Interviewer: The target is a bacterial DUF2693 domain-containing protein: MISVNELIENLKKGVVIIEFKKIDTGEIRSMPSTLNPELVPSSSRILNISSASDTIMVWSMDKEAWRDIRVSTIIKWSIR

The starting antibody Fv, numbered sequentially along each chain, is: VH: QITLKESGPTLVKPTQTLTLTCTVSGFSLKGYSFNWIRQPPGKALEWLGVIYANGFKEYNAAFMSRLTITKDNSKNQVVLTMNNMDPVDTATYYCARHDGDGDDTYFDYWGQGTLVTVSS VL: DIQMTQSPSSLSASVGDRVTITCKASQDIYSDLAWYQQKPGKAPKLLIYDAKRRYTGVPDRFSGSGYGTDFTFTISSLQPEDIATYFCQQYKSSPWTFGQGTKLEIK

Predicted complex (target, then binder):
Amino acid sequence: MISVNELIENLKKGVVIIEFKKIDTGEIRSMPSTLNPELVPSSSRILNISSASDTIMVWSMDKEAWRDIRVSTIIKWSIR
Amino acid sequence: QITLKESGPTLVKPTQTLTLTCTVSGFSLKGYSFNWIRQPPGKALEWLGVIYANGFKEYNAAFMSRLTITKDNSKNQVVLTMNNMDPVDTATYYCARHDGDGDDTYFDYWGQGTLVTVSS
Amino acid sequence: DIQMTQSPSSLSASVGDRVTITCKASQDIYSDLAWYQQKPGKAPKLLIYDAKRRYTGVPDRFSGSGYGTDFTFTISSLQPEDIATYFCQQYKSSPWTFGQGTKLEIK
């Protein structure tokens, strides 16, 4: 089980590589992600992310868009 | 059975505010993101905005000054409010759900749509 | 914004024909492309995602291909129930944008 709070704290600090399994394809997606405002090109409302949420919102560095990832599909994450 | 259904007025006068409600059944709003998409007669679909599972909202810049999207989890409803309607806003309005894995924003379930006509 | 240019705008074909529709993206969208079927008076129905993958319950005659900017949607053997308008949609970057559609008719 991954710690959502620890993941969110590291996303706020910089880039985190999130590995998750796509539900429909079964493929592993390795996504460079961030919640660091210095790395997000547009201003957005402050996200309300809680340990009770089924998903987390991240900025995808390679897709250049917001993504809303289901926590249950996250395999692991690492700092890069 | 998963369904989305749009409801609201079918005729709106210029300058008025449009409010449309998307009622969801067959699954919980929690864990999914909901989009509003419109189709003007004879034209391509236009994405208006999304409310994400955690309540964060993203709007198409072309409409963001006039749009509000909210949700009420207790009623399984997602609400679109669009201010200052103009005849060019005449379109069929759809609500749509995108896949819950969060990486891909294609729309797996759509409502039937509701035609909104804006005229005096 | 990523512009999607779809062609042809309309076509007529006979039952059993192979039908091909194309979409071009104004910039690289990798494989982040979906195809929809919309019958008159109905909501769009998802057929293809990830450029080539059939959504659950979609018949084998529907297929997609492409990567980057050039994408193709194919109906291998046209059936009477396939009368509809078909749209592509990119989902690489917001705003999510759609092709203008291809109206398919049976001769």

Designer: However plausible, the structures and binding effects here are computed, not measured.

Interviewer: With H: and L: marking the heavy and light chains, and target residues unprefixed, what does L:Y91D do?

Designer: It scores level with the start, which remains the working design. This CDR-L3 position hydrogen-bonds to Arg67 through its backbone, which either residue can supply. Nearby, some polar contacts form and others break.

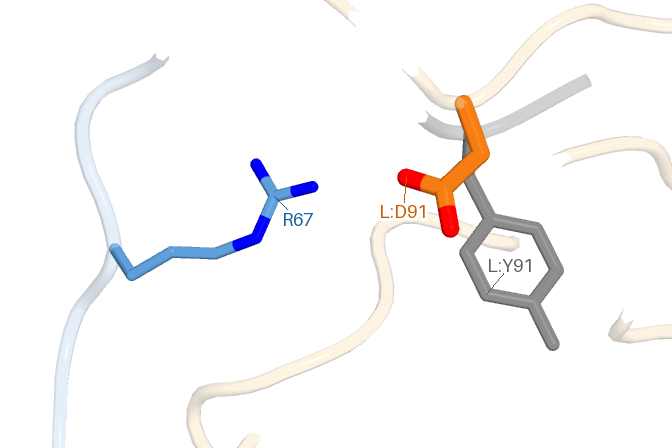
L:Y91D beside Arg67, with the old side chain gray, the new one orange and the target blue. These views use one predicted model apiece and draw its polar contacts as dashes; some don't hold up in repeat predictions, and the text doesn't count them.

Interviewer: What about H:K30R/L:S93A?

Designer: The pair is expected to hurt. H:Lys30 only grazes Asp54, while L:Ser93 hydrogen-bonds to the Lys63 backbone. Losing the serine hydroxyl may matter, but there is no reliable pose, and neither substitution can be blamed alone.

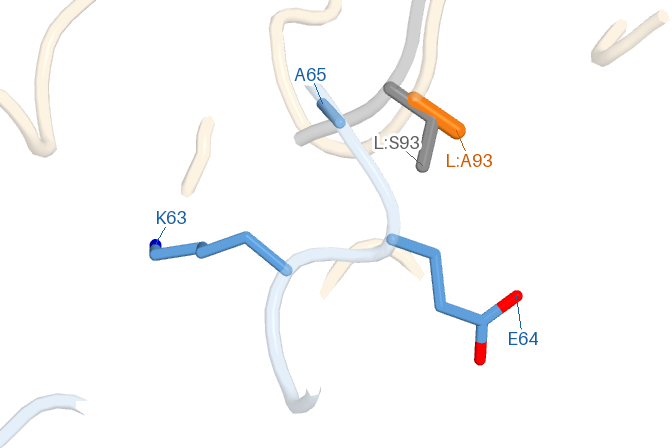
L:S93A with Lys63, Glu64 and Ala65.

Interviewer: And H:N54F?

Designer: It scores far below the working design. H:Asn54 in CDR-H2 lightly touches Ile49, Ser53, Thr55 and Met57. A rigid aromatic ring may not fit there, though the new complex is too uncertain to show it.

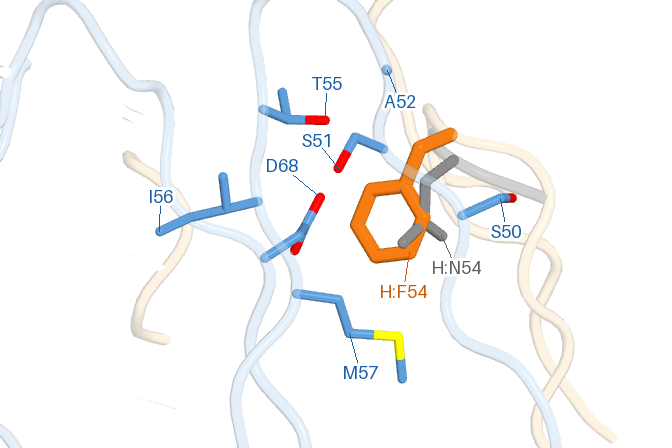
H:N54F with Ser50, Thr55 and Met57.

Interviewer: How does L:S94R fare?

Designer: It is predicted to destabilize the complex. The small CDR-L3 serine just brushes Ala65. Arginine adds bulk and positive charge near Arg67, a possible cause that no dependable structure confirms.

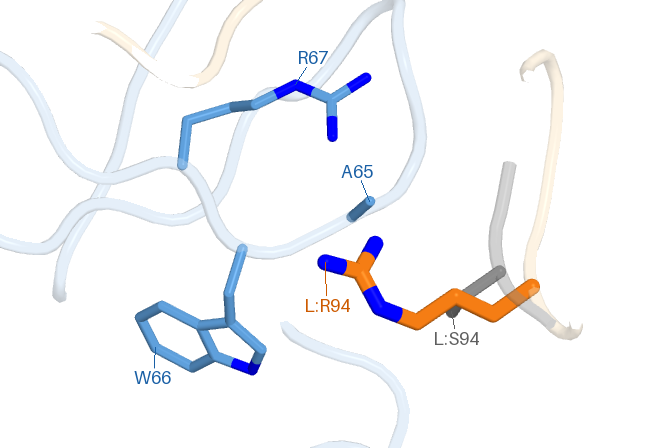
L:S94R with Ala65, Trp66 and Arg67.

Interviewer: What happens with H:G31S?

Designer: It is expected to help, and becomes the working design. This CDR-H1 position keeps its backbone hydrogen bond to Arg70, and the new hydroxyl bonds to Asp54, which glycine has no side chain to reach. H:Asp101 also gains a backbone bond with Arg70.

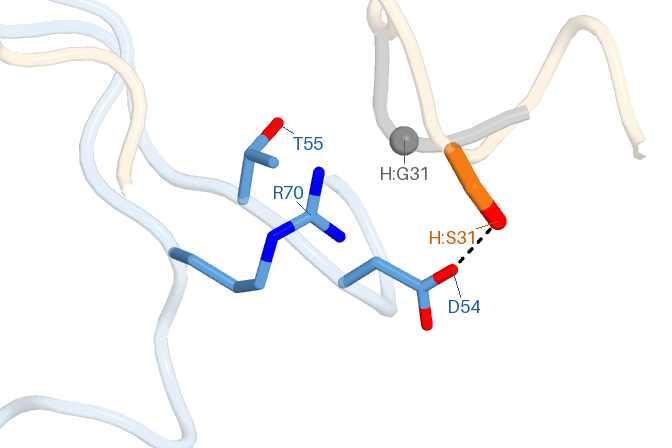
H:G31S with Asp54, Thr55 and Arg70.

Interviewer: And L:K92Y?

Designer: That design scores below the working one. Lysine lies against Lys63 and bonds through its backbone to Arg67, whereas tyrosine only skims them and Asp62. L:Tyr30 and L:Ser93 also lose contacts with Lys63, suggesting that the ring unsettles this patch.

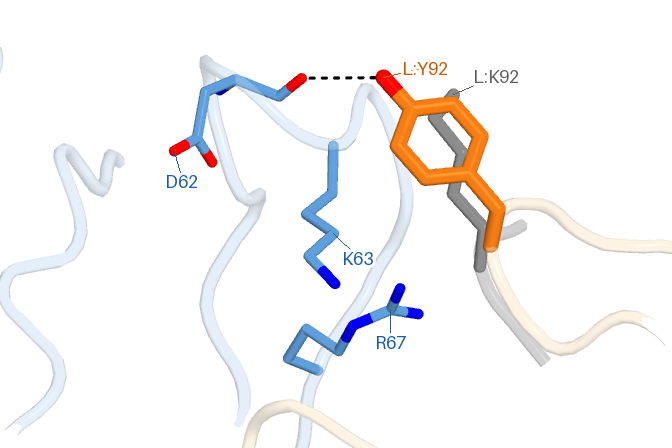
L:K92Y with Asp62, Lys63 and Arg67.

Interviewer: What does H:Y32K/H:E58M do?

Designer: It is predicted to destabilize the complex greatly. H:Met58 nestles against Trp66, which glutamate hardly reaches. But H:Lys32 replaces tyrosine's faint contact with Arg70 with a nearby positive charge. Arg70 loses its bonds to H:Ser31 and H:Gly100, and the serine also releases Asp54. Repulsion is plausible, though the two effects are not separated.

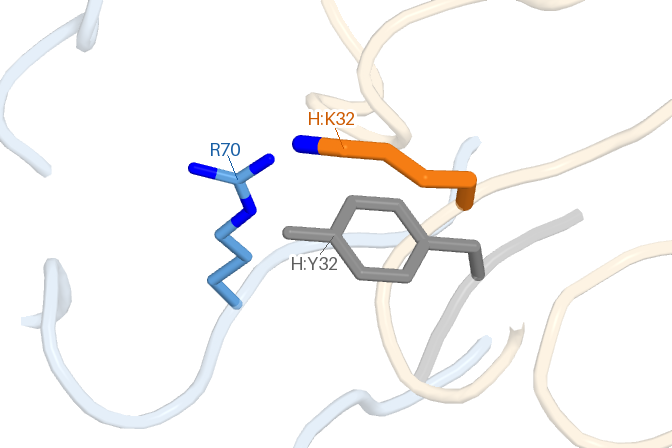
H:Y32K with Arg70.

Interviewer: How about H:N54T?

Designer: It is expected to hurt. Threonine sits more closely against Thr55 and Met57 than asparagine does, but the bonds from H:Ser31 to Asp54 and H:Asp101 to Arg70 disappear. The branched side chain may gain local packing at the expense of the surrounding fit.

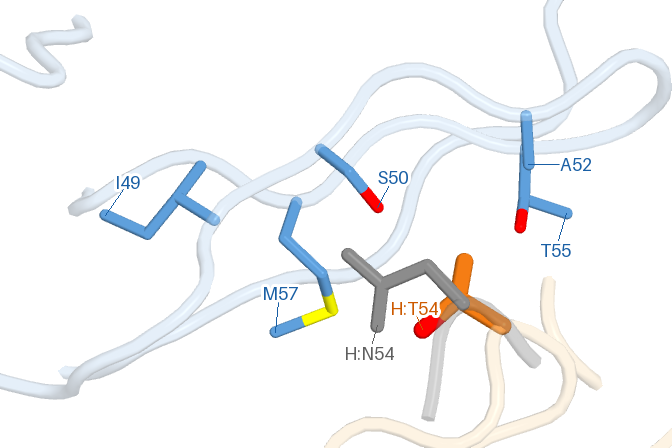
H:N54T with Ile49, Thr55 and Met57.

Interviewer: And H:G100P?

Designer: It is predicted to stabilize the complex, and is carried forward. Glycine in CDR-H3 offers just a backbone bond to Arg70. Proline still bonds there and rests its ring against Thr55, Asp68 and Arg70, perhaps also stiffening the loop. H:His98 gains a bond to Asp68, although some contacts go, including that between H:Ser31 and Asp54.

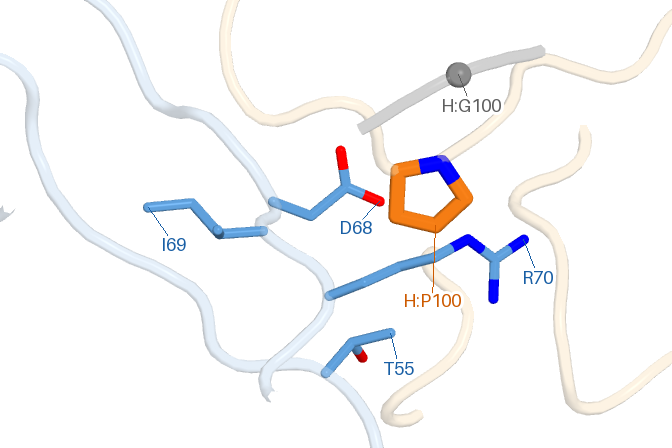
H:G100P with Thr55, Asp68 and Arg70, the old binder overlaid on the new pose.

Interviewer: What about L:R53T?

Designer: It scores about the same, so the working design stands. The CDR-L2 arginine leans on Thr25 and forms a salt bridge with Glu27, while threonine makes no lasting contact. Either those contacts add little, or a new bond from L:Tyr49 to Asp24 compensates.

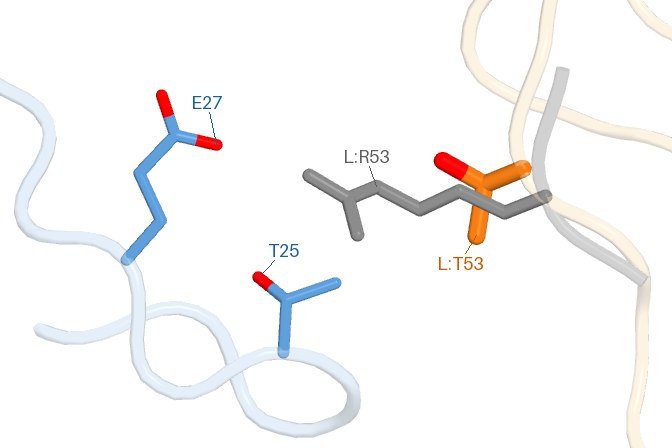
L:R53T with Thr25 and Glu27.

Interviewer: And H:S31F/L:R53T together?

Designer: They score below the working design. Threonine again gives up Thr25 and Glu27. Phenylalanine keeps the backbone bond to Arg70 but sets a nonpolar ring against charged Asp54. Since L:R53T alone is neutral, the ring is the likelier cause.

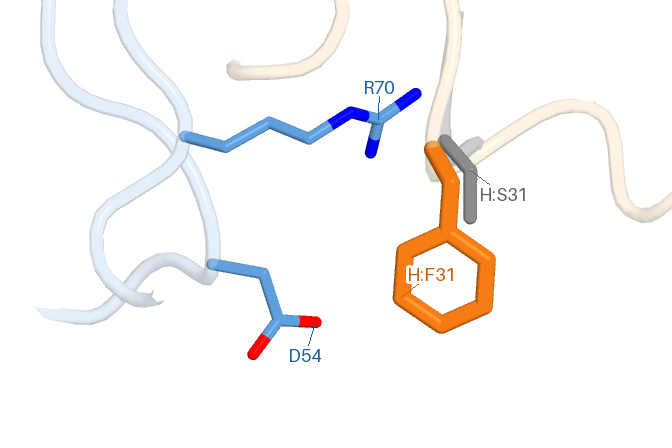
H:S31F with Asp54 and Arg70.

Interviewer: What comes of H:Y52R/H:N54I?

Designer: It is expected to hurt badly. Arginine keeps tyrosine's contacts with Met57 and Asp68 and adds a salt bridge to the latter, while isoleucine closes in on Thr55 and Met57. However, H:His98 loses its bond to Asp68, and L:Tyr30 its bond to Asp62. These exchanges do not readily explain so large a drop.

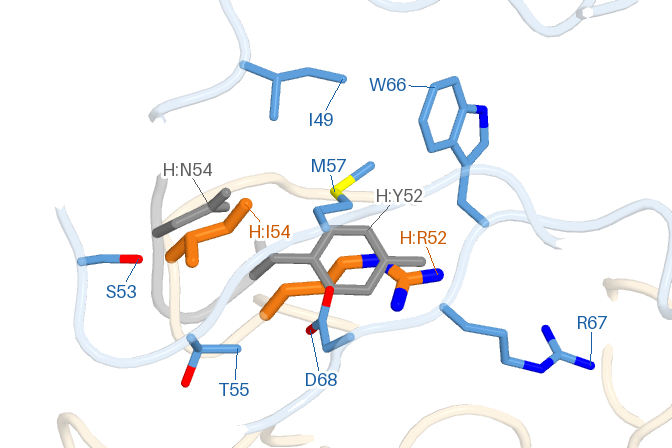
H:Y52R/H:N54I with Thr55, Met57 and Asp68.

Interviewer: How does L:S93W fare?

Designer: It is predicted to destabilize the complex. Serine now only brushes Lys63, Glu64 and Ala65, whereas tryptophan presses against Trp59 and Glu64. Accommodating it may shift the binder: H:Tyr106 loses its bond to Asp24, L:Tyr30 releases Asp62, and L:Arg53 approaches the similarly charged Lys22.

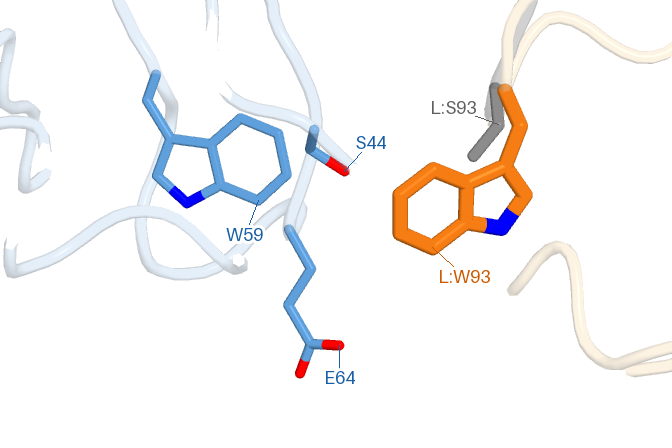
L:S93W with Ser44, Trp59 and Glu64, the old binder overlaid on the new pose.

Interviewer: And L:R53Q?

Designer: No real change is predicted, so arginine stays. Glutamine retains the Thr25 contact without the Glu27 salt bridge. Together with the threonine result, this suggests the bridge is dispensable.

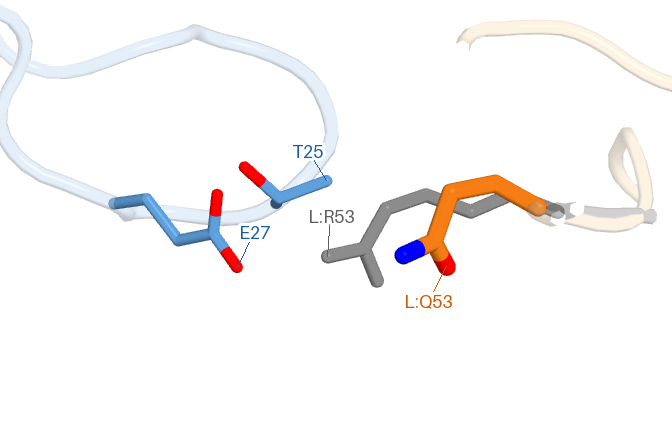
L:R53Q with Thr25 and Glu27.

Interviewer: What does H:N54Q/H:D104S do?

Designer: It scores above the working design and replaces it. The longer glutamine settles against Ser50, where asparagine makes only glancing contacts nearby. In CDR-H3, H:Ser104 trades a salt bridge with Lys22 for a hydrogen bond to Asp24, possibly easing the crowding of negative charges. H:Phe56 reaches Trp66 and H:Asp101 gains bonds to the Asp24 and Asp68 backbones, while H:Asp103 loses some contacts. Neither substitution can take the credit alone.

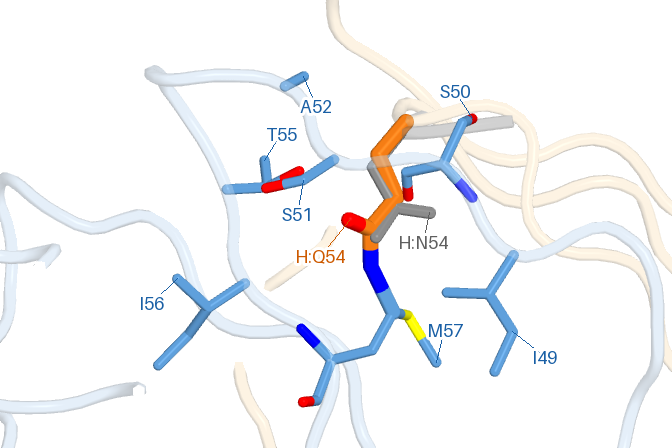
H:N54Q with Ser50, Thr55 and Met57.

Interviewer: And H:A53V/H:Q54I?

Designer: The pair is expected to hurt. Valine contacts Thr55 more firmly than alanine does, and isoleucine exchanges glutamine's Ser50 contact for Met57. Branching at heavy position 54 may again be unfavorable, though valine could contribute.

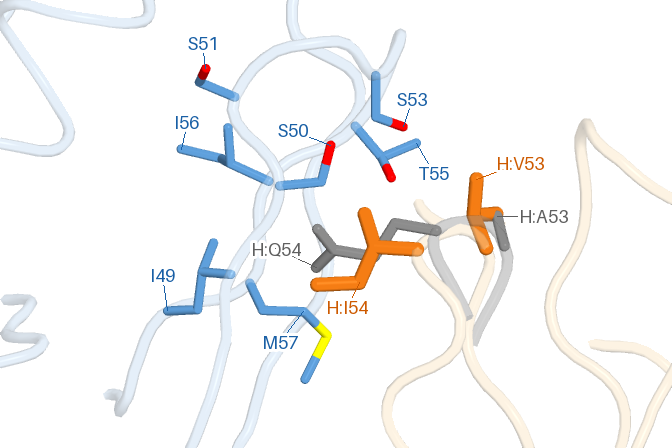
H:A53V/H:Q54I with Ser50, Thr55 and Met57.

Interviewer: Which design is best overall?

Designer: H:G31S/H:N54Q/H:G100P/H:D104S, which scores far above the start and has a confidently modelled interface: VH: QITLKESGPTLVKPTQTLTLTCTVSGFSLKSYSFNWIRQPPGKALEWLGVIYAQGFKEYNAAFMSRLTITKDNSKNQVVLTMNNMDPVDTATYYCARHDPDGDSTYFDYWGQGTLVTVSS VL: DIQMTQSPSSLSASVGDRVTITCKASQDIYSDLAWYQQKPGKAPKLLIYDAKRRYTGVPDRFSGSGYGTDFTFTISSLQPEDIATYFCQQYKSSPWTFGQGTKLEIK

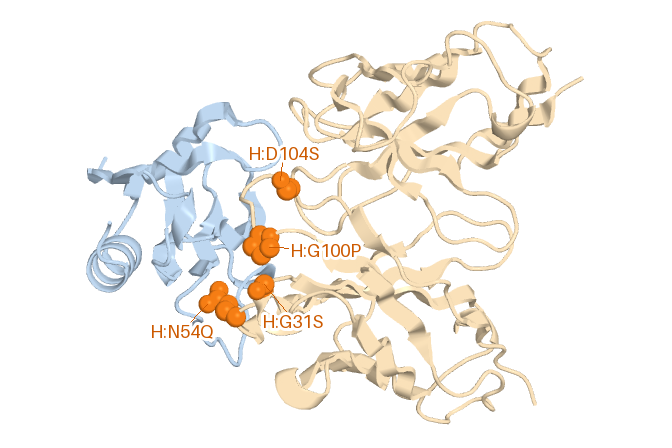
The final complex, with the target pale blue, the binder pale orange and side chains that differ from the start as orange spheres.

Interviewer: What does this target want from a binder?

Designer: The predictions favor a CDR-H3 that follows the strand from Arg67 to Arg70 with backbone hydrogen bonds, with H:Pro100 adding close packing. Acidic side chains meet the target's basic ones: H:Asp103 pairs with Lys22, Arg29, Lys63 and Arg67, L:Asp32 with Lys63 and Arg67, and H:Asp99 with Arg70. Neutral polar groups suit the target's aspartates, with H:Ser104 and H:Tyr106 at Asp24, and H:Ser33 and H:His98 at Asp68. The aromatic H:Tyr52 and H:Phe56 cover Met57.

They also favor small, polar H:Ser31, a flexible amide at heavy position 54, and keeping L:Lys92, L:Ser93 and L:Ser94, while light positions 53 and 91 appear more tolerant. They argue against positive charge beside Arg70, aromatic or beta-branched residues at heavy position 54, and added bulk in CDR-L3, even where it brings new contacts.